Engineer: The starting design is a 94-residue minibinder against immunity protein Imm1 from Pseudonocardiaceae.

The target is: MTLQAQFWVHEQGQPPREQTVELADADDVRAFIKTLADEQVGDALLTHTRRPRVETLIPDEDSPGQFLTTPDHSVIVGVHGRRGAISYRGADGHHAEPVHLYSHGEEPDHPVVYETDEFPPRCELPVESVTQALIEFLETAARPLSITWQPGVDPT

The starting binder is: MEEFEAIKKLILKFLERNGMSEYAEDVEEAIDAVQEGNFSKVQEVLEQLKDDPDLLEGLAVVLKKLINDPSLDERIKRRMKMVKKIINKILKEN

Modelled complex:
Amino acid sequence: MTLQAQFWVHEQGQPPREQTVELADADDVRAFIKTLADEQVGDALLTHTRRPRVETLIPDEDSPGQFLTTPDHSVIVGVHGRRGAISYRGADGHHAEPVHLYSHGEEPDHPVVYETDEFPPRCELPVESVTQALIEFLETAARPLSITWQPGVDPT
Amino acid sequence: MEEFEAIKKLILKFLERNGMSEYAEDVEEAIDAVQEGNFSKVQEVLEQLKDDPDLLEGLAVVLKKLINDPSLDERIKRRMKMVKKIINKILKEN
């Protein structure tokens, strides 16, 4: 079982270069957090390979009567210096409705953007807490419970 | 991938409705590059279109609609967000 992580590398004078990596153990997660701390890298999208796929609303033209599928969850993680943030979207245990939650720490007093997504105020945790949450996610395939979560600000 | 074929059709219809069919081949090339994750090619093609800011602004509007579509795969929407950032950078610089 692994986490698949997708992110871009922003080298000076060059277009963004997409990267996909697989994280198989805690050491891979720690190395990945160091990659996210690089100023050339924003946030990353993670999915867990043990999680099921669910149907979308888009018909599969190659299989009439069927729909295209997507992972039942996604995680976004970003790091700035010694702090970082995580979001979790999708199925959450046996709850009837998918969730969309963000990490909840003490800083900063304003929204944060690492690459594509806006995180709510007070989203950031010590990077060590972010790292342990990702290790928990790798090991359990479930939304990490070692950190506190908050809902997002209503995006329009 | 079937999602990208649906996206391609939607964007090409947008171009036709707005009298922008002369750009169809270039825009299709950019969409194919997005599907491949080749953002070097995406930026190259979009830079070639910078002389028509109305086209780029229209594409950004279509991308916003796609990003907000709950039925689309999150990885695809993430790529659309990156394309929109590239478009906005080109528009800002010109």

How does it sit?

Analyst: Its fifth helix lies across target strand residues Gln6, Trp8 and Leu45 and reaches the target loop around Glu115. Its third helix meets target Pro15, Pro16 and Glu18, and its first touches target Leu68. All these structures and every effect on binding are computed predictions, not laboratory measurements.

Engineer: Binder Arg75, in the fifth helix, rests on target Leu45, and binder Ile86 on target Pro16. Do Arg75 to Asn and Ile86 to Tyr together reduce predicted affinity?

Analyst: Yes, they reduce it sharply. Asn75 only grazes target Gln6, Glu18 and Leu45, and Tyr86 hardly reaches target Pro16. Poorer packing at either position could be responsible.

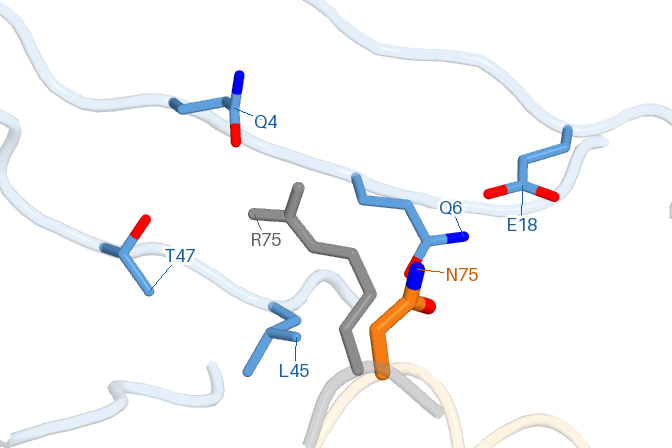
Arg75 to Asn, with the old side chain gray, the new one orange, and target residues including Gln6, Glu18 and Leu45 blue. Dashes in these pictures mark polar contacts in a single prediction; the text counts only contacts that most of the models share.

Engineer: Would Arg75 to Ile alone, at that same contact with target Leu45, be a gain or a loss?

Analyst: A predicted gain, and this candidate becomes the running best. Ile75 fits against both target Leu45 and Gln6. A branched hydrocarbon probably suits the leucine's surface better than a flexible, charged side chain.

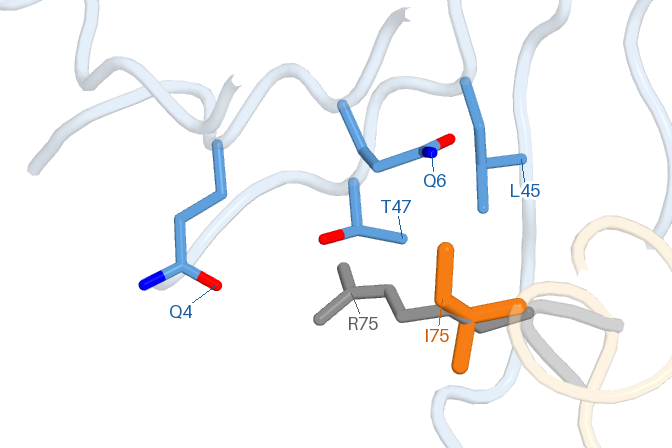
Arg75 to Ile beside target Gln6 and Leu45.

Engineer: Binder loop residue Asp73 hydrogen-bonds to target Thr70. Is Asp73 to His, with Ile75 to Gln at the site just filled, tolerated without loss of predicted affinity?

Analyst: No, much of it is lost. The new histidine touches target Pro71 and bonds to the backbone of the target's own His73, while Gln75 keeps only target Leu45. Losing the acid, the nonpolar packing or both may explain it.

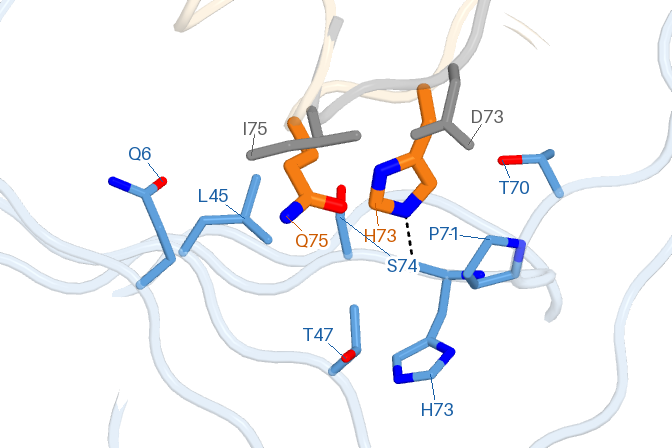
Asp73 to His and Ile75 to Gln near target Gln6, Leu45, Thr70, Pro71 and His73.

Engineer: Binder Phe39, in the third helix, lies against target Trp8, Pro16 and Glu18. Estimate whether Phe39 to Met improves, impairs or maintains binding.

Analyst: It likely impairs it, by the prediction. Of those partners, Met39 retains only Pro16, suggesting that a broad aromatic ring spans this patch better than a thin chain.

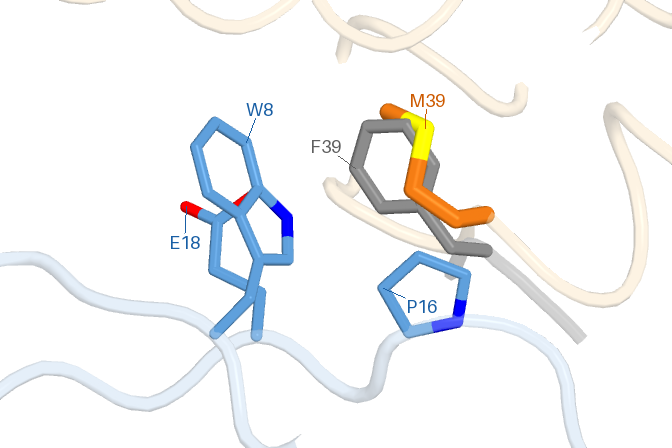
Phe39 to Met beside target Trp8, Pro16 and Glu18.

Engineer: Take that ring again, and the acid bonded to target Thr70. Do Phe39 to Ile and Asp73 to Asn reduce modelled affinity?

Analyst: Yes, greatly. Ile39 also reaches only target Pro16, while Asn73 keeps the hydrogen bond but has no charge. The missing ring and the missing charge may both matter.

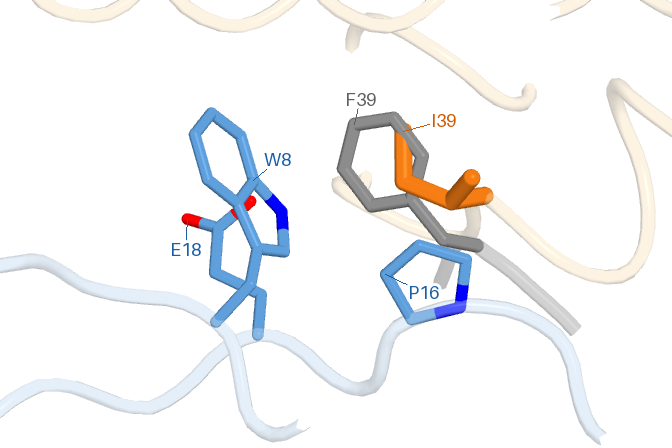
Phe39 to Ile beside target Trp8, Pro16 and Glu18.

Engineer: Binder Gln43, in the third helix, touches target Pro15, and Ile75 covers target Gln6 and Leu45. Would Gln43 to Leu with Ile75 to Ser be a gain or a loss?

Analyst: A large computed loss. Leu43 still meets target Pro15, but Ser75 scarcely reaches target Leu45. The small polar serine is the likelier cause, though this pair cannot establish that.

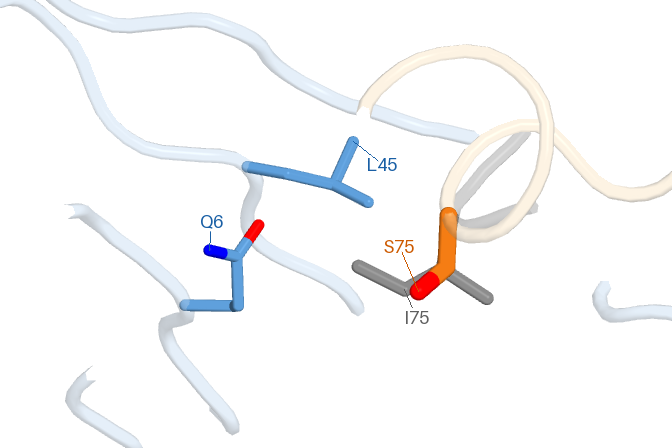
Ile75 to Ser beside target Gln6 and Leu45.

Engineer: Is Asp73 to Glu, lengthening the acid that bonds to target Thr70, tolerated?

Analyst: Yes, with predicted affinity about unchanged, so the running best keeps Asp73. Glu73 lies against target Thr70 and Pro71 and forms a salt bridge with target Arg53, which may offset the lost hydrogen bond.

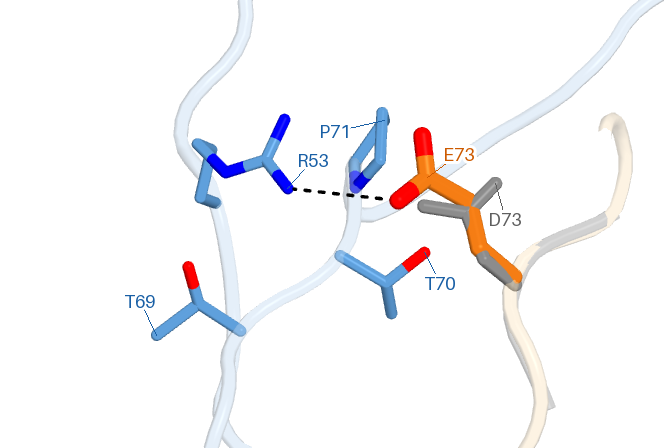
Asp73 to Glu near target Arg53, Thr70 and Pro71.

Engineer: Binder Glu2, in the first helix, touches target Leu68 near target Asp60 and Asp62. Binder loop residue Gly37 just brushes target Glu18. What is your estimate for Glu2 to Pro with Gly37 to Ala?

Analyst: Binding is expected to improve, and both join the running best. Pro2 keeps the Leu68 contact without placing a negative charge near the target's acids, and Ala37 sets its methyl against target Glu18. Either reduced repulsion or added packing could account for it.

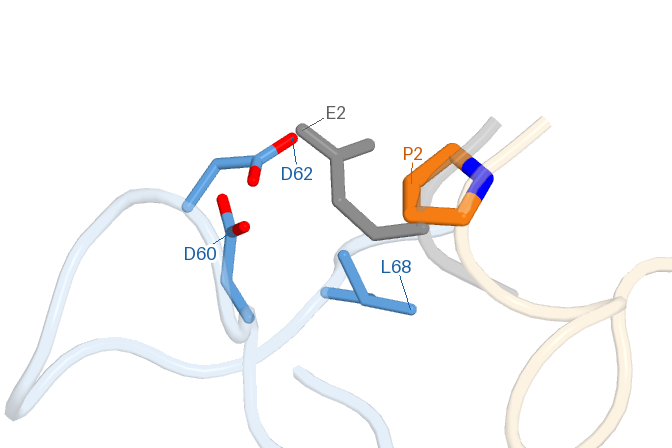
Glu2 to Pro near target Asp60, Asp62 and Leu68.

Engineer: Does Asp73 to Leu, at the hydrogen bond to target Thr70, reduce predicted affinity?

Analyst: Yes, severely. Leu73 touches that threonine but cannot bond to it through its side chain, and the salt bridge from binder Lys9 to target Glu61 also disappears. Since Glu is tolerated while candidates with His, Asn or Leu fall, this position appears to favor an acid.

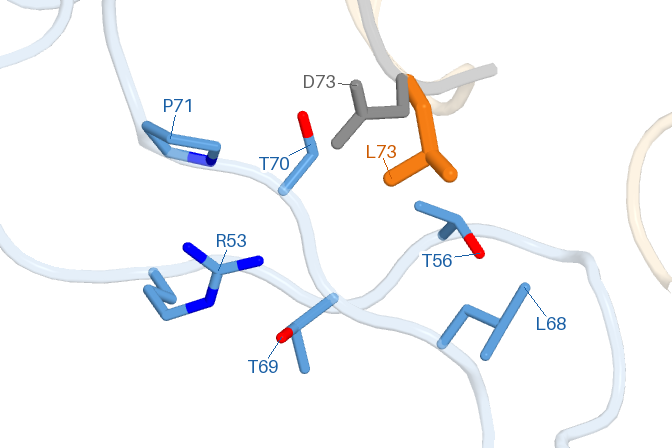
Asp73 to Leu near target Arg53, Thr70 and Pro71.

Engineer: Binder Glu3 rests on target Ile58 and Leu68. Binder Arg78, in the fifth helix, bonds to target Gln6, lies along target Trp8 and Leu45, and pairs with target Asp43. Would Glu3 to Lys with Arg78 to Val be a gain or a loss?

Analyst: A large predicted loss. The binder gets no reliable placement, so there are no new contacts to interpret. Valine lacks arginine's reach and charge, a plausible cause, but the charge reversal at position 3 may contribute.

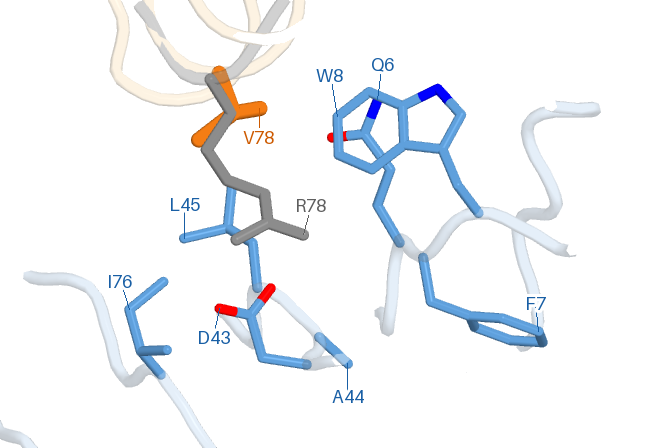
Arg78 to Val with target Gln6, Trp8, Asp43 and Leu45.

Engineer: Binder Phe39 now sits on target Trp8 and Pro16. Is Phe39 to Tyr tolerated together with Arg78 to Gln, which replaces the partner of target Asp43?

Analyst: No, modelled affinity drops steeply. Tyr39 touches target Trp8 and hydrogen-bonds to target Glu18, while Gln78 keeps only target Leu45. Losing the arginine's salt bridge and hydrogen bond seems the likelier explanation.

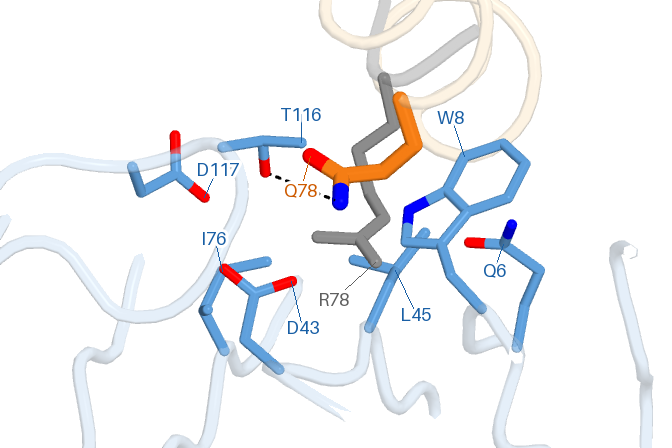
Arg78 to Gln near target Gln6, Trp8, Asp43 and Leu45.

Engineer: Binder Lys41, in the third helix, has no lasting target contact. Estimate the effect of Lys41 to Thr with Phe39 to Tyr, again at target Trp8 and Pro16.

Analyst: Predicted binding improves, and both are carried forward. Tyr39 preserves the ring's packing and adds hydrogen bonds to target Trp8 and Glu18. Thr41 makes no stable contact, so the tyrosine's hydroxyl is a plausible reason, though an indirect effect of the threonine remains possible. This also points toward Gln78 as the previous candidate's problem.

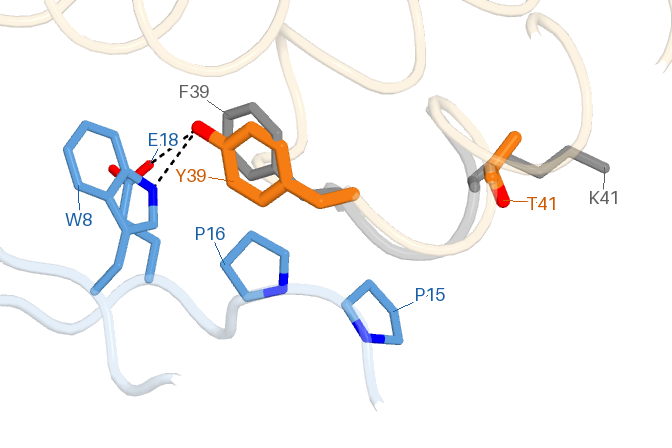
Phe39 to Tyr and Lys41 to Thr with target Trp8, Pro15, Pro16 and Glu18.

Engineer: Binder Glu74 touches target Leu45 and Ser74, next to Ile75 on target Gln6 and Leu45. Do Glu74 to Asp and Ile75 to Met reduce computed affinity?

Analyst: No, they leave it about as is, and neither is kept. Asp74 hydrogen-bonds to target Ser74 and Met75 touches target Gln6, but both leave target Leu45. The new bond may balance the lost packing.

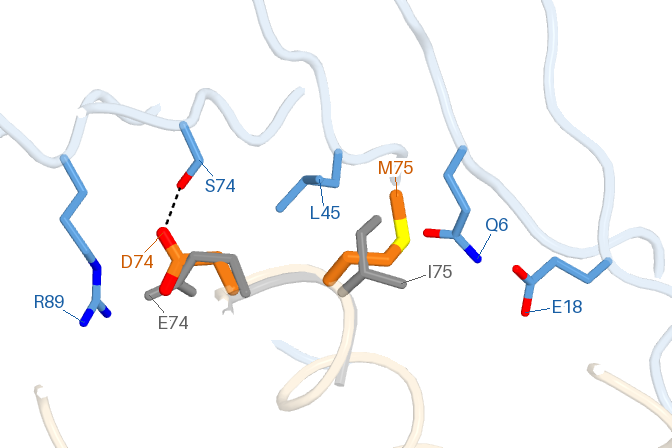
Glu74 to Asp and Ile75 to Met near target Gln6, Leu45 and Ser74.

Engineer: Binder Arg79, in the fifth helix, forms a salt bridge with target Glu18. Would Arg79 to Leu be a gain or a loss?

Analyst: A large loss in the prediction. Leu79 reaches target Trp8, but the salt bridge goes, as does the bond from binder Tyr39 to that tryptophan. Nonpolar contact apparently cannot replace these polar interactions.

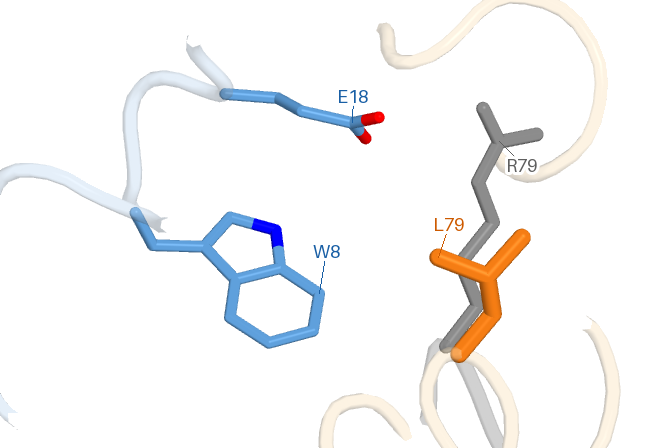
Arg79 to Leu beside target Trp8 and Glu18.

Engineer: Binder loop residue Leu72 skims target Ile58, while Lys85, in the fifth helix, engages both the charge and the backbone of target Glu115. Are Leu72 to Phe and Lys85 to Glu tolerated?

Analyst: No, predicted affinity is lost. Phe72 settles against target Ile58, but Glu85 holds no steady contact. Reversing the charge opposite a target acid probably costs more than any benefit from the ring.

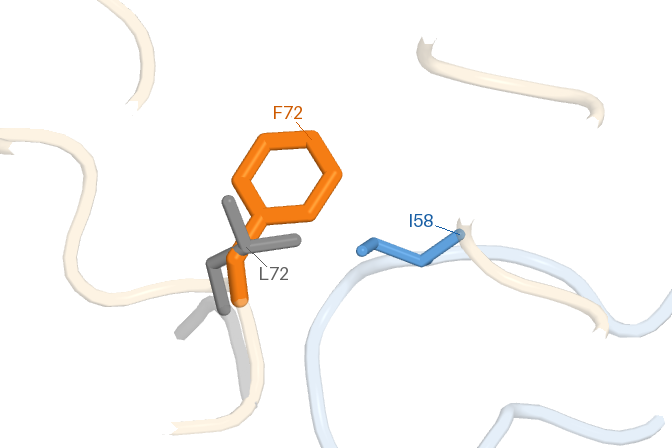
Leu72 to Phe beside target Ile58.

Engineer: Binder Ala37 touches target Glu18, and Tyr39 bonds to target Trp8 and Glu18. Estimate whether Ala37 to Leu with Tyr39 to Phe improves, impairs or maintains binding.

Analyst: It is expected to impair it heavily. Leu37 spreads over target Trp8, Pro16 and Glu18, and Phe39 keeps the ring contacts without the hydrogen bonds. The missing hydroxyl, crowding by leucine or both could be at work.

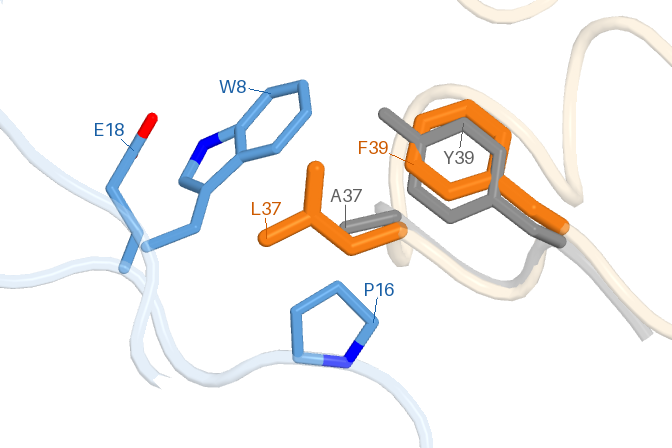
Tyr39 to Phe and Ala37 to Leu near target Trp8, Pro16 and Glu18, with the old binder laid onto the new pose.

Engineer: Which design is best overall?

Analyst: The one carrying Glu2 to Pro, Gly37 to Ala, Phe39 to Tyr, Lys41 to Thr and Arg75 to Ile. It is predicted to bind far better than the start, with a confidently modelled interface.

Its sequence is: MPEFEAIKKLILKFLERNGMSEYAEDVEEAIDAVQEANYSTVQEVLEQLKDDPDLLEGLAVVLKKLINDPSLDEIIKRRMKMVKKIINKILKEN

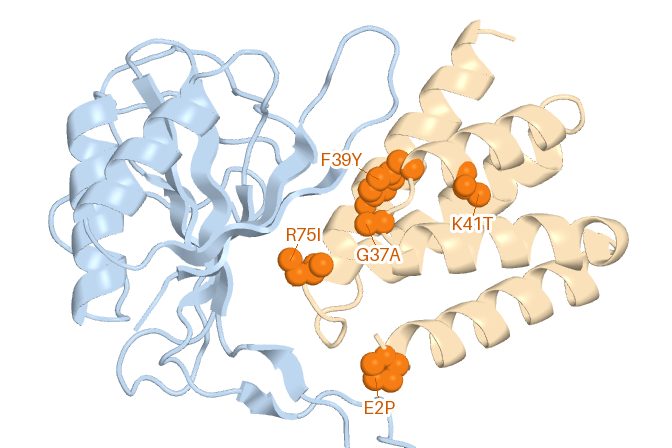
The whole final complex, with the target pale blue, the binder pale orange and side chains that differ from the start as orange spheres.

Engineer: What does this target want from a binder?

Analyst: The predictions favor a fifth helix that offers positive charges to the target's acids: Arg78 to Asp43, Arg79 to Glu18, Lys81 to Asp117 and Lys85 to Glu115. Among these, only Arg79 is changed alone, and the case for Lys81 rests on contacts only, as does that for binder Met82 on target Trp8 and Pro16.

They also favor a nonpolar side chain such as Ile at binder position 75, an acid at 73 and an aromatic ring at 39, preferably Tyr for its bonds to target Trp8 and Glu18. An uncharged Pro at binder position 2 and a small Ala at 37 are favored as a pair, and Tyr39's gain comes alongside Thr41.

They argue against removing or reversing the positive charges at binder positions 78, 79 and 85, neutral polar residues at 75, uncharged residues at 73, and losing the ring at 39. Extra hydrophobic contact is a poor predicted trade where it costs one of those salt bridges.